User: What surface does this antibody Fv cover on its target, a BFD-like [2Fe-2S]-binding domain-containing protein from Campylobacterales?

Target: MTVCICQNVTLDDIADLIEKYGNDPEVIKEKADIGKGCGECLETSCDSVDLPWPYAMANAQAMLKQR

Starting design: VH: EVQLVESGGGLVQPGGSLRLSCAASGFIFRKYAMDWVRQAPGKGLEWVADVQVKKLIIIYNQRFKGRFTLSVDRSKNTLYLQMNSLRAEDTAVYYCARINPRSRPFEYWGQGTLVTVSS VL: DIQMTQSPSSLSASVGDRVTITCKASQDISDELAWYQQKPGKAPKLLIYSASNLETGVPSRFSGSGSGTDFTLTISSLQPEDFATYYCQQTYMFPYTFGQGTKVEIK

Structure prediction before any mutation:
Amino acid sequence: MTVCICQNVTLDDIADLIEKYGNDPEVIKEKADIGKGCGECLETSCDSVDLPWPYAMANAQAMLKQR
Amino acid sequence: EVQLVESGGGLVQPGGSLRLSCAASGFIFRKYAMDWVRQAPGKGLEWVADVQVKKLIIIYNQRFKGRFTLSVDRSKNTLYLQMNSLRAEDTAVYYCARINPRSRPFEYWGQGTLVTVSS
Amino acid sequence: DIQMTQSPSSLSASVGDRVTITCKASQDISDELAWYQQKPGKAPKLLIYSASNLETGVPSRFSGSGSGTDFTLTISSLQPEDFATYYCQQTYMFPYTFGQGTKVEIK
């Protein structure tokens, strides 16, 4: 499930980063370089990814609870 | 002109159910995220749920623990809130709102619909 | 969850007064804060987004400032139509949360 096309980031990558660095969106955004390319994935309306960045943290945290 | 019109509020007994509707017009519905926000009489605002309409990505406030279900009918440009196992503390005006895709404030609000849960 | 705390809970003011309302977040939320005005029986109205940006159609006497955890809404010269309740709200992460509100009343 893609979160950022430009940086090739998936929801699993976000979940892995949360496990390592905690659940602060700005920390994870920086570690994953979210928005450093086109910036489209930062918007709730983004069409190019499966899961736009505004929704990624909550979904990744839910994924971690299922692991 | 962006318009959001809530309906479906009313008087219901504890343990009952109610479905709220929000009819949207004046914008391309599938391009936005839509939210429910409530306000108990004389109290502040409380966020309930968000849906990204195109991909049907839904986030709930965990405080409601599965009692409330958000859904969308994209052919009717309508947002729904199904409320089950209602309690007195669910008495509130329920608003639908549209968020700005980038900055994410609630830029448009409906007039609200009152739900009264009376024992 | 991010807790939003407004000060004061209420205030009394006269037309023409400068009014300042503060909002404090329980953690750094960058500039992801909005301000709303609500009059009795009406829906909230967006005034300020991203801490300091004035929403279209909002009078220039309204301004917002702050970043991180401390934010301020200022009304430079209070008008009769500004007597209302004001809410701050963070848009930083789910769940979205609001301050408890600040009621501005006629002195």
């Amino acid at each position: 499930m893609t979160v950022c096309i430009c940086q090739n980031v998936t929801l699993d990558d976000i979940a892995d980063l949360i496990e390592k660095y905690g659940n602060d969106p700005e920390v994870i955004k920086e570690k994953a370089d979210i928005g450093k390319g086109c910036g489209e994935c930062l918007e709730t309306s983004c069409d190019s990814v499966d899961l736009p960045w505004p929704y990624a943290m909550a979904n990744a945290q839910a994924m971690l609870k299922q692991r | 002109e962006v318009q959001l019109v809530e309906s479906g509020g009313g008087l219901v007994q504890p343990g009952g159910s109610l479905r709220l509707s929000c009819a949207a017009s004046g914008f391309i519905f599938r391009k936005y995220a839509m939210d429910w926000v409530r306000q108990a009489p004389g109290k502040g605002l409380e966020w309930v749920a968000d849906v990204q309409v195109k991909k049907l990505i839904i986030i709930y406030n965990q405080r409601f623990k599965g009692r409330f279900t958000l859904s969308v009918d994209r052919s009717k440009n309508t947002l729904y809130l199904q409320m089950n196992s209602l309690r007195a503390e669910d008495t509130a005006v329920y608003y639908c709102a549209r968020i700005n895709p980038r900055s994410r404030p609630f830029e448009y609000w409906g007039q609200g619909t009152l739900v009264t849960v009376s024992s | 969850d991010i807790q939003m705390t407004q000060s004061p809970s209420s205030l009394s003011a006269s037309v023409g007064d400068r009014v300042t309302i503060t909002c404090k977040a329980s953690q750094d939320i960058s500039d992801e804060l909005a301000w709303y005005q609500q009059k009795p029986g009406k829906a909230p109205k967006l005034l300020i987004y991203s801490a300091s940006n004035l929403e279209t159609g909002v009078p220039s006497r309204f301004s917002g400032s702050g970043s991180g955890t401390d934010f301020t809404l200022t009304i430079s010269s209070l008008q009769p139509e500004d007597f209302a309740t004001y809410y701050c709200q963070q848009t930083y992460m789910f769940p979205y949360t609001f301050g408890q509100g600040t009621k501005v009343e006629i002195k």

Advisor: It covers an acidic loop and neighbouring helices. Numbering sequentially along each chain, the heavy chain lies along the target's Glu43 to Tyr55, while the light chain meets Asp24 to Glu26 and also reaches Tyr55. All structures and outcomes here come from a predictive model, and real binding may differ.

User: The first step edits heavy-chain Asp50 to Asn and Ile57 to Phe in CDR-H2, and Arg102 to Thr in CDR-H3. What happens?

Advisor: The design ranks lower, so the starting design remains the parent. There, heavy-chain Asp50 hydrogen-bonds to the target's Tyr55, Ile57 rests against Leu51 and Tyr55, and Arg102 forms a salt bridge with Glu43. The variant cannot be placed reliably, and no single edit can be blamed.

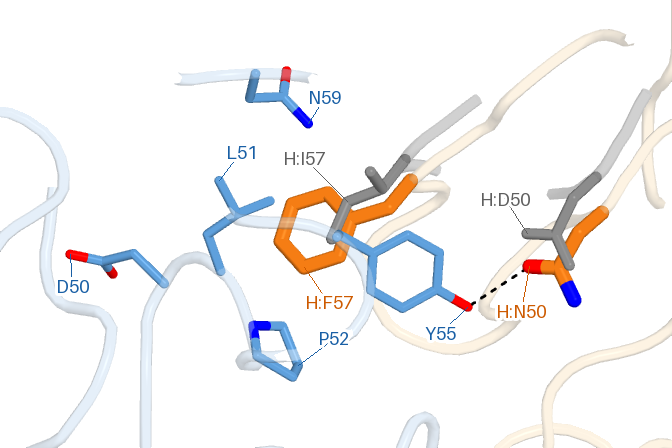
Heavy-chain Ile57 to Phe and Asp50 to Asn near the target's Leu51 and Tyr55, with old side chains gray, new ones orange and target residues blue. Each close-up shows one of several predicted models, with close polar atoms joined by dashes; the description keeps to bonds found in a majority of the models.

User: What about light-chain Tyr92 to Asn, in CDR-L3?

Advisor: This brings a large predicted gain and becomes the parent. Tyrosine hydrogen-bonds to the target's Asp24 and the backbone of Glu26. Asparagine gives up Asp24, stays against Pro25 and hydrogen-bonds to Glu26. Elsewhere, heavy-chain Arg104 gains a hydrogen bond to the target's Leu42 backbone, and heavy-chain Lys55 reaches Pro52. The smaller side chain may let the whole Fv settle better.

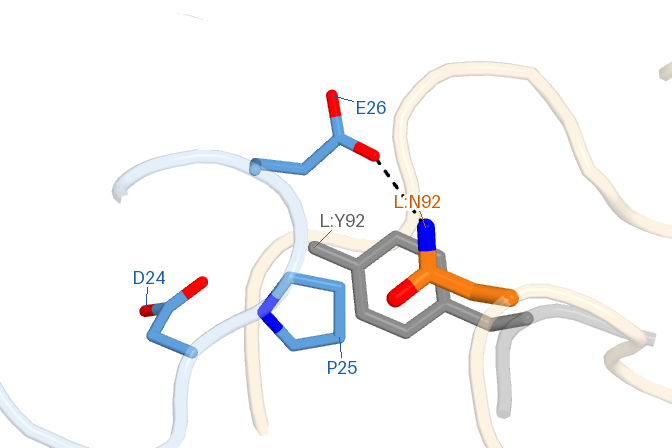
Light-chain Tyr92 to Asn beside the target's Asp24, Pro25 and Glu26.

User: And heavy-chain Asp50 to Leu, on its own?

Advisor: By the model, it is far less likely to bind, and the parent stays. Leucine cannot supply aspartate's hydrogen bond to the target's Tyr55. The variant's placement is uncertain, but the result suggests that this tyrosine needs a polar partner.

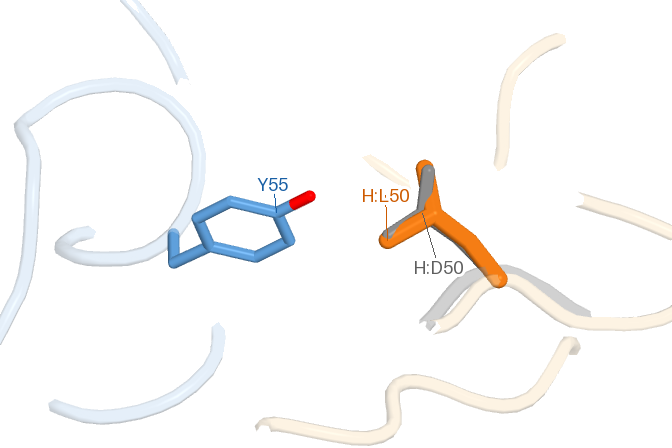
Heavy-chain Asp50 to Leu, overlaid on the parent's pose, beside the target's Tyr55.

User: How do heavy-chain Arg102 to Tyr and Arg104 to Trp fare together in CDR-H3?

Advisor: They rank far lower and are dropped. In the parent, Arg102 pairs with the target's Glu43, while Arg104 bonds to the Leu42 backbone and lies against Thr44 and Pro54. No dependable pose emerges. Lost charge pairing or tryptophan's bulk could each be responsible.

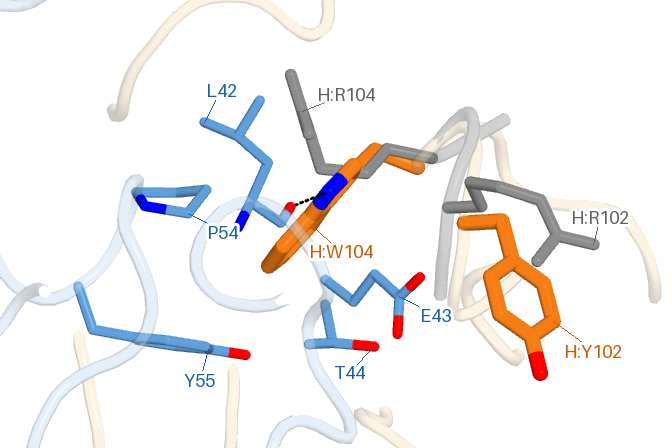
Heavy-chain Arg102 to Tyr and Arg104 to Trp near the target's Leu42, Glu43, Thr44 and Pro54.

User: Suppose heavy-chain Arg102 to Tyr comes with light-chain Asp28 to Tyr, in CDR-L1.

Advisor: The predicted loss is large, so neither is kept. The parent's light-chain Asp28 sits against the target's Glu26, like charge beside like. Tyrosine removes that charge, but the heavy-chain edit also removes the charge that pairs with Glu43. With the pose unresolved, their effects cannot be separated.

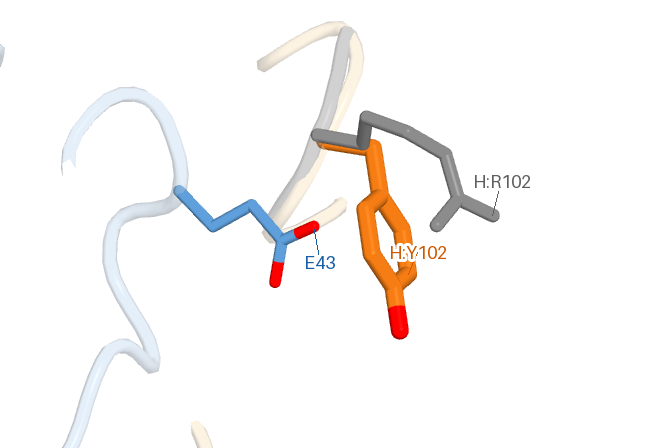
Heavy-chain Arg102 to Tyr beside the target's Glu43.

User: What comes of heavy-chain Ile58 to Met in CDR-H2, heavy-chain Arg104 to Ala and light-chain Asn92 to Tyr?

Advisor: The design is much less likely to bind, by the model, and is set aside. Heavy-chain Ile58 has no stable target contact to lose. Alanine cannot make Arg104's side-chain bond to the target's Leu42, and the light-chain edit undoes the earlier gain. Both plausibly matter, though the model gives no trustworthy arrangement to inspect.

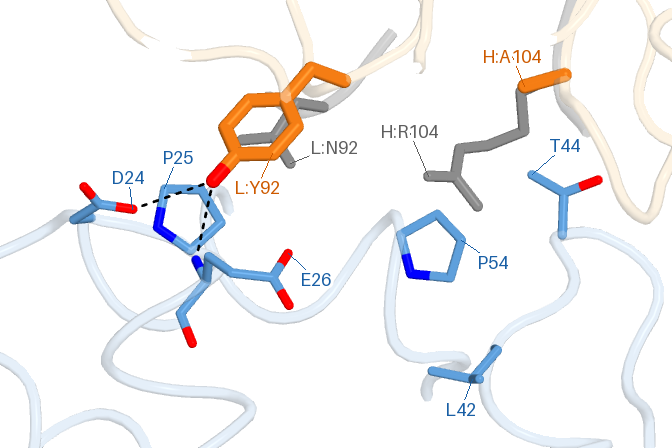
Light-chain Asn92 to Tyr and heavy-chain Arg104 to Ala, with the target's Asp24 to Glu26, Leu42, Thr44 and Pro54.

User: And heavy-chain Pro105 to Ala in CDR-H3, with light-chain Asp28 to Asn?

Advisor: The modelled interface improves, and both edits pass into the new parent. Asparagine keeps aspartate's contact with the target's Glu26 without the negative charge, which probably eases repulsion. Heavy-chain position 105 makes no lasting contact before or after, but could alter loop flexibility, so the credit stays with the pair.

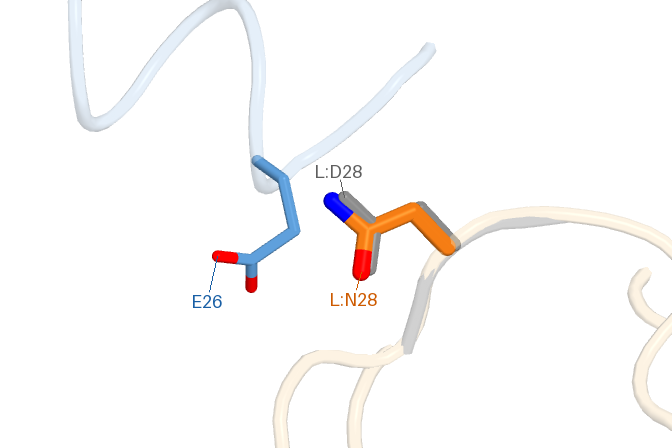
Light-chain Asp28 to Asn beside the target's Glu26.

User: What does heavy-chain Arg104 to Leu do alone?

Advisor: The modelled interaction gets much weaker, and arginine stays. Leucine still touches the target's Pro54, but loses Thr44 and the hydrogen bond to the Leu42 backbone. Light-chain Asn28 also leaves the target's Glu26. Heavy-chain position 104 seems to need both reach and a hydrogen-bond donor.

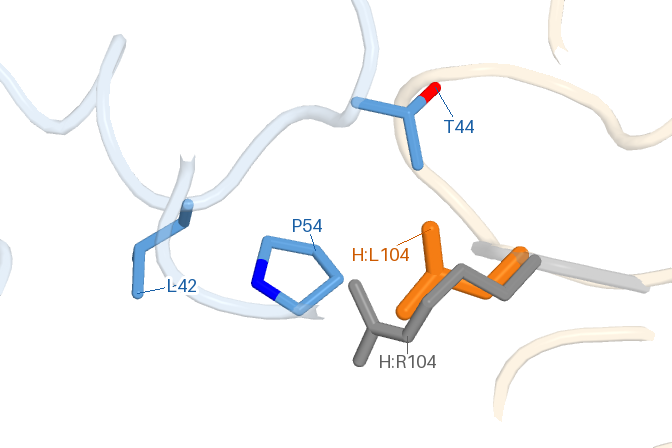
Heavy-chain Arg104 to Leu among the target's Leu42, Thr44 and Pro54.

User: And light-chain Phe94 to Leu, in CDR-L3?

Advisor: It ranks lower, leaving the parent unchanged. Phenylalanine spans the target's Tyr55 and Ala58, whereas leucine reaches only Tyr55. The broad nonpolar ring probably covers this helix face better.

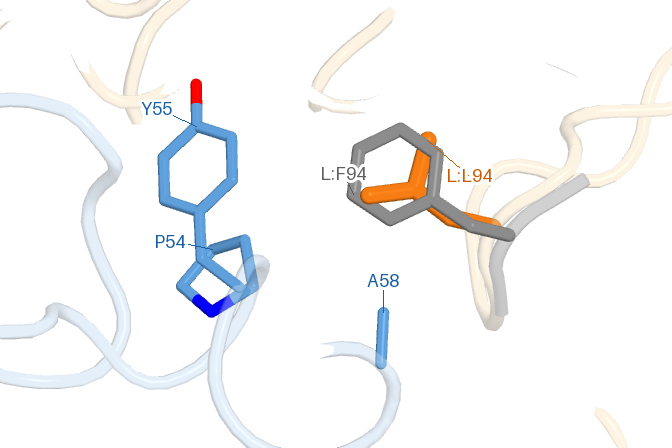
Light-chain Phe94 to Leu near the target's Pro54, Tyr55 and Ala58.

User: How about heavy-chain Ile57 to Val with Arg102 to Asn?

Advisor: The modelled interface deteriorates sharply, and both are discarded. Valine keeps isoleucine's contacts with the target's Leu51 and Tyr55. Asparagine still touches Glu43 but cannot form a salt bridge, the likelier cause of the loss. A new bond from heavy-chain Lys55 to the target's Cys46 backbone does not compensate.

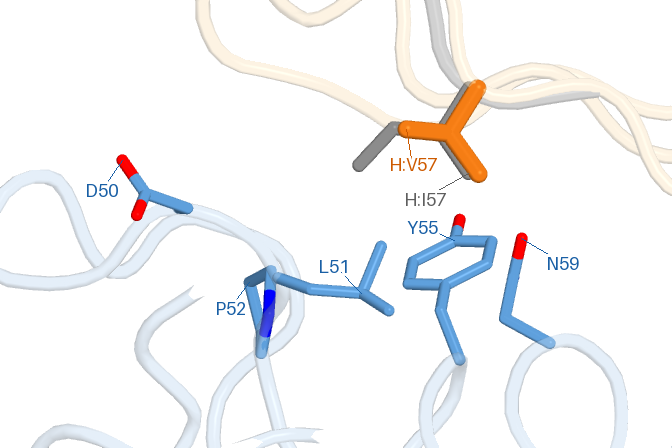
Heavy-chain Ile57 to Val near the target's Leu51, Pro52 and Tyr55.

User: What follows from heavy-chain Arg102 to Phe with light-chain Ser30 to Pro, in CDR-L1?

Advisor: A large predicted loss follows, so the parent stands. Serine only grazes the target's Glu26, though proline could distort the light-chain loop. Phenylalanine offers Glu43 no opposite charge. The model cannot settle on a pose, so both explanations are tentative.

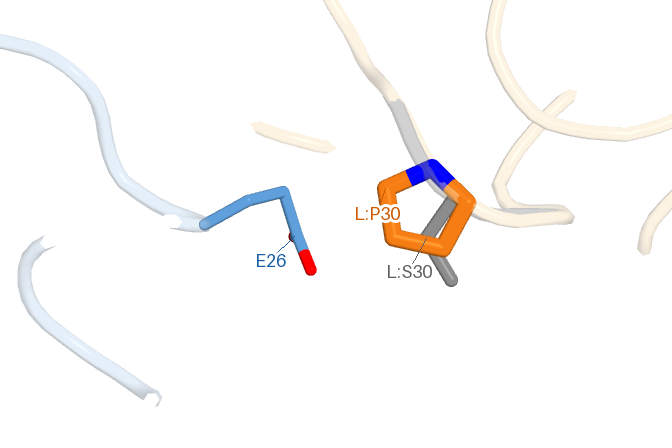
Light-chain Ser30 to Pro, overlaid on the parent's pose, near the target's Glu26.

User: And heavy-chain Arg102 to Pro, with light-chain Ser30 to Ile and Phe94 to His?

Advisor: This ranks far lower and is not carried forward. Isoleucine gains contact with the target's Glu26, and histidine keeps Tyr55, trading Ala58 for a hydrogen bond to the Pro54 backbone. Proline touches Glu43 without a salt bridge, and light-chain Glu32 loses its own with the target's Lys29. The new contacts apparently do not offset these losses.

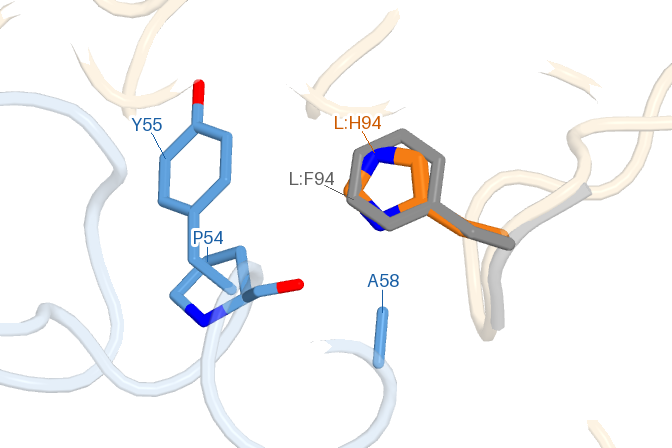
Light-chain Phe94 to His near the target's Pro54, Tyr55 and Ala58.

User: What about heavy-chain Arg30 to Asp in CDR-H1, heavy-chain Arg104 to Tyr and light-chain Met93 to Asp in CDR-L3?

Advisor: The modelled interaction gets stronger, and this becomes the parent. Tyrosine preserves arginine's bond to the target's Leu42 backbone and its contacts with Thr44 and Pro54, while also nestling against Leu42. That suggests reach and a donor matter more here than charge. Light-chain Asp93 touches the target's Pro25 as methionine does, and heavy-chain position 30 has no stable contact either way. Nearby contacts shift too, with heavy-chain Lys55 bonding to the target's Cys46 backbone. No edit is isolated, so none earns the credit alone.

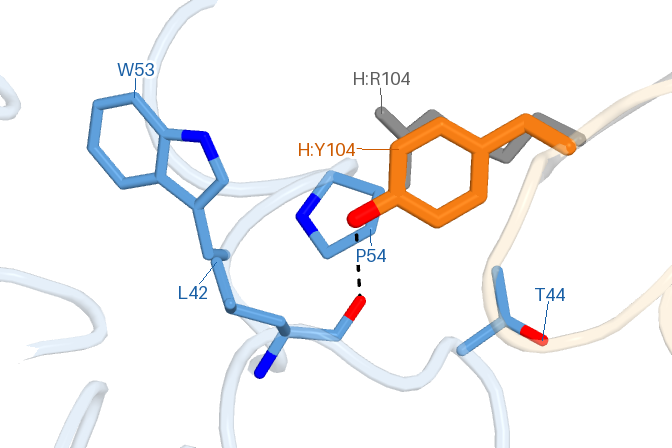
Heavy-chain Arg104 to Tyr among the target's Leu42, Thr44, Trp53 and Pro54.

User: And heavy-chain Ile57 to Tyr with Arg102 to Ser?

Advisor: That is a predicted loss, and the parent is retained. Tyrosine keeps the target's Leu51 and bonds to the target's Asp50 backbone, but leaves Tyr55. Serine hydrogen-bonds to Glu43, giving up the salt bridge and contact with Leu42. Heavy-chain Lys55 also loses the target's Cys46 and Pro52. Either edit could contribute.

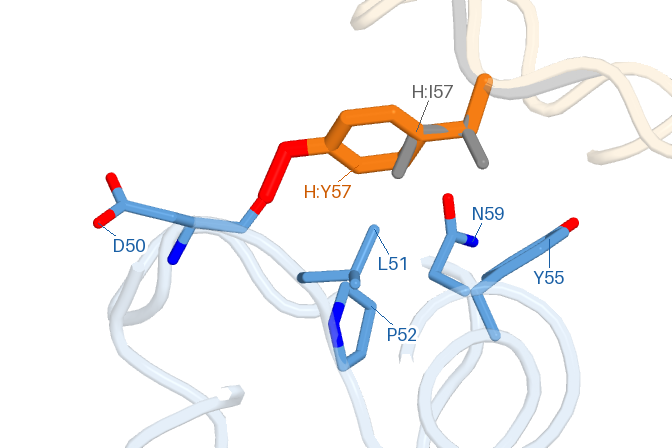
Heavy-chain Ile57 to Tyr near the target's Asp50, Leu51 and Tyr55.

User: How do heavy-chain Lys31 to Phe in CDR-H1 and Ile59 to Leu in CDR-H2 fare?

Advisor: They rank far lower and are not adopted. Position 31 only brushes the target's Ser45 either way, and leucine keeps isoleucine's contacts with Tyr55 and Ala58. Heavy-chain Gln52 slips off the target's Thr44, but the contacts do not explain so large a drop.

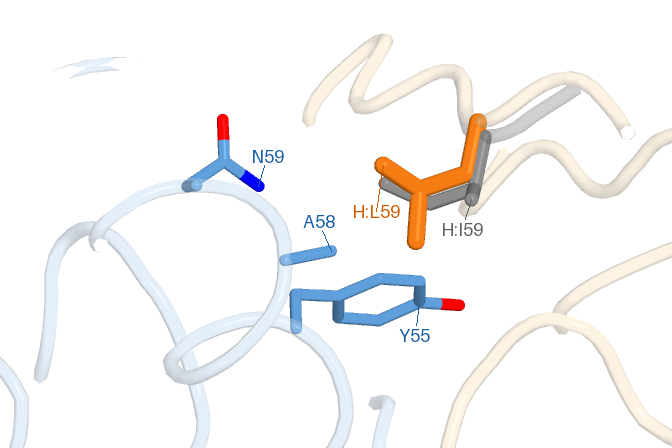
Heavy-chain Ile59 to Leu near the target's Tyr55, Ala58 and Asn59.

User: Which design is best overall, and what does this target want?

Advisor: The best is the current parent: VH: EVQLVESGGGLVQPGGSLRLSCAASGFIFDKYAMDWVRQAPGKGLEWVADVQVKKLIIIYNQRFKGRFTLSVDRSKNTLYLQMNSLRAEDTAVYYCARINPRSYAFEYWGQGTLVTVSS VL: DIQMTQSPSSLSASVGDRVTITCKASQNISDELAWYQQKPGKAPKLLIYSASNLETGVPSRFSGSGSGTDFTLTISSLQPEDFATYYCQQTNDFPYTFGQGTKVEIK

It carries heavy-chain Arg30 to Asp, Arg104 to Tyr and Pro105 to Ala, plus light-chain Asp28 to Asn, Tyr92 to Asn and Met93 to Asp. It ranks far higher than the start, with a confidently modelled interface.

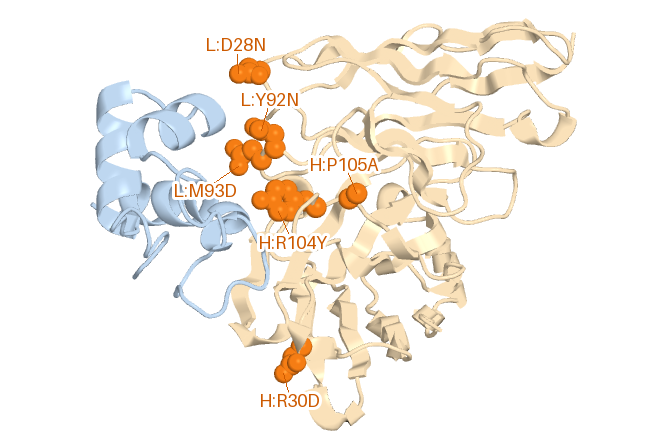
The whole final complex, with the target pale blue, the binder pale orange and side chains that differ from the start as orange spheres.

Around the target's Tyr55, the predictions favor a hydrogen-bonding aspartate at heavy-chain 50, nonpolar isoleucines at heavy-chain 57 and 59, and phenylalanine at light-chain 94. Along the acidic loop, they favor heavy-chain Arg102 for Glu43, and retain heavy-chain Lys54 for Asp47 and the backbone bonds of heavy-chain Lys55 and Pro101. Heavy-chain 104 does best with a long donor, tyrosine or arginine, that reaches the target's Leu42 backbone. Beside the target's Glu26, small neutral amides suit light-chain 28 and 92.

The predictions argue against leucine at heavy-chain 50 or 104 or light-chain 94, and against tyrosine at light-chain 92. Replacing heavy-chain Arg102 also looks unwise: every variant without it ranks lower, although each carries other edits too.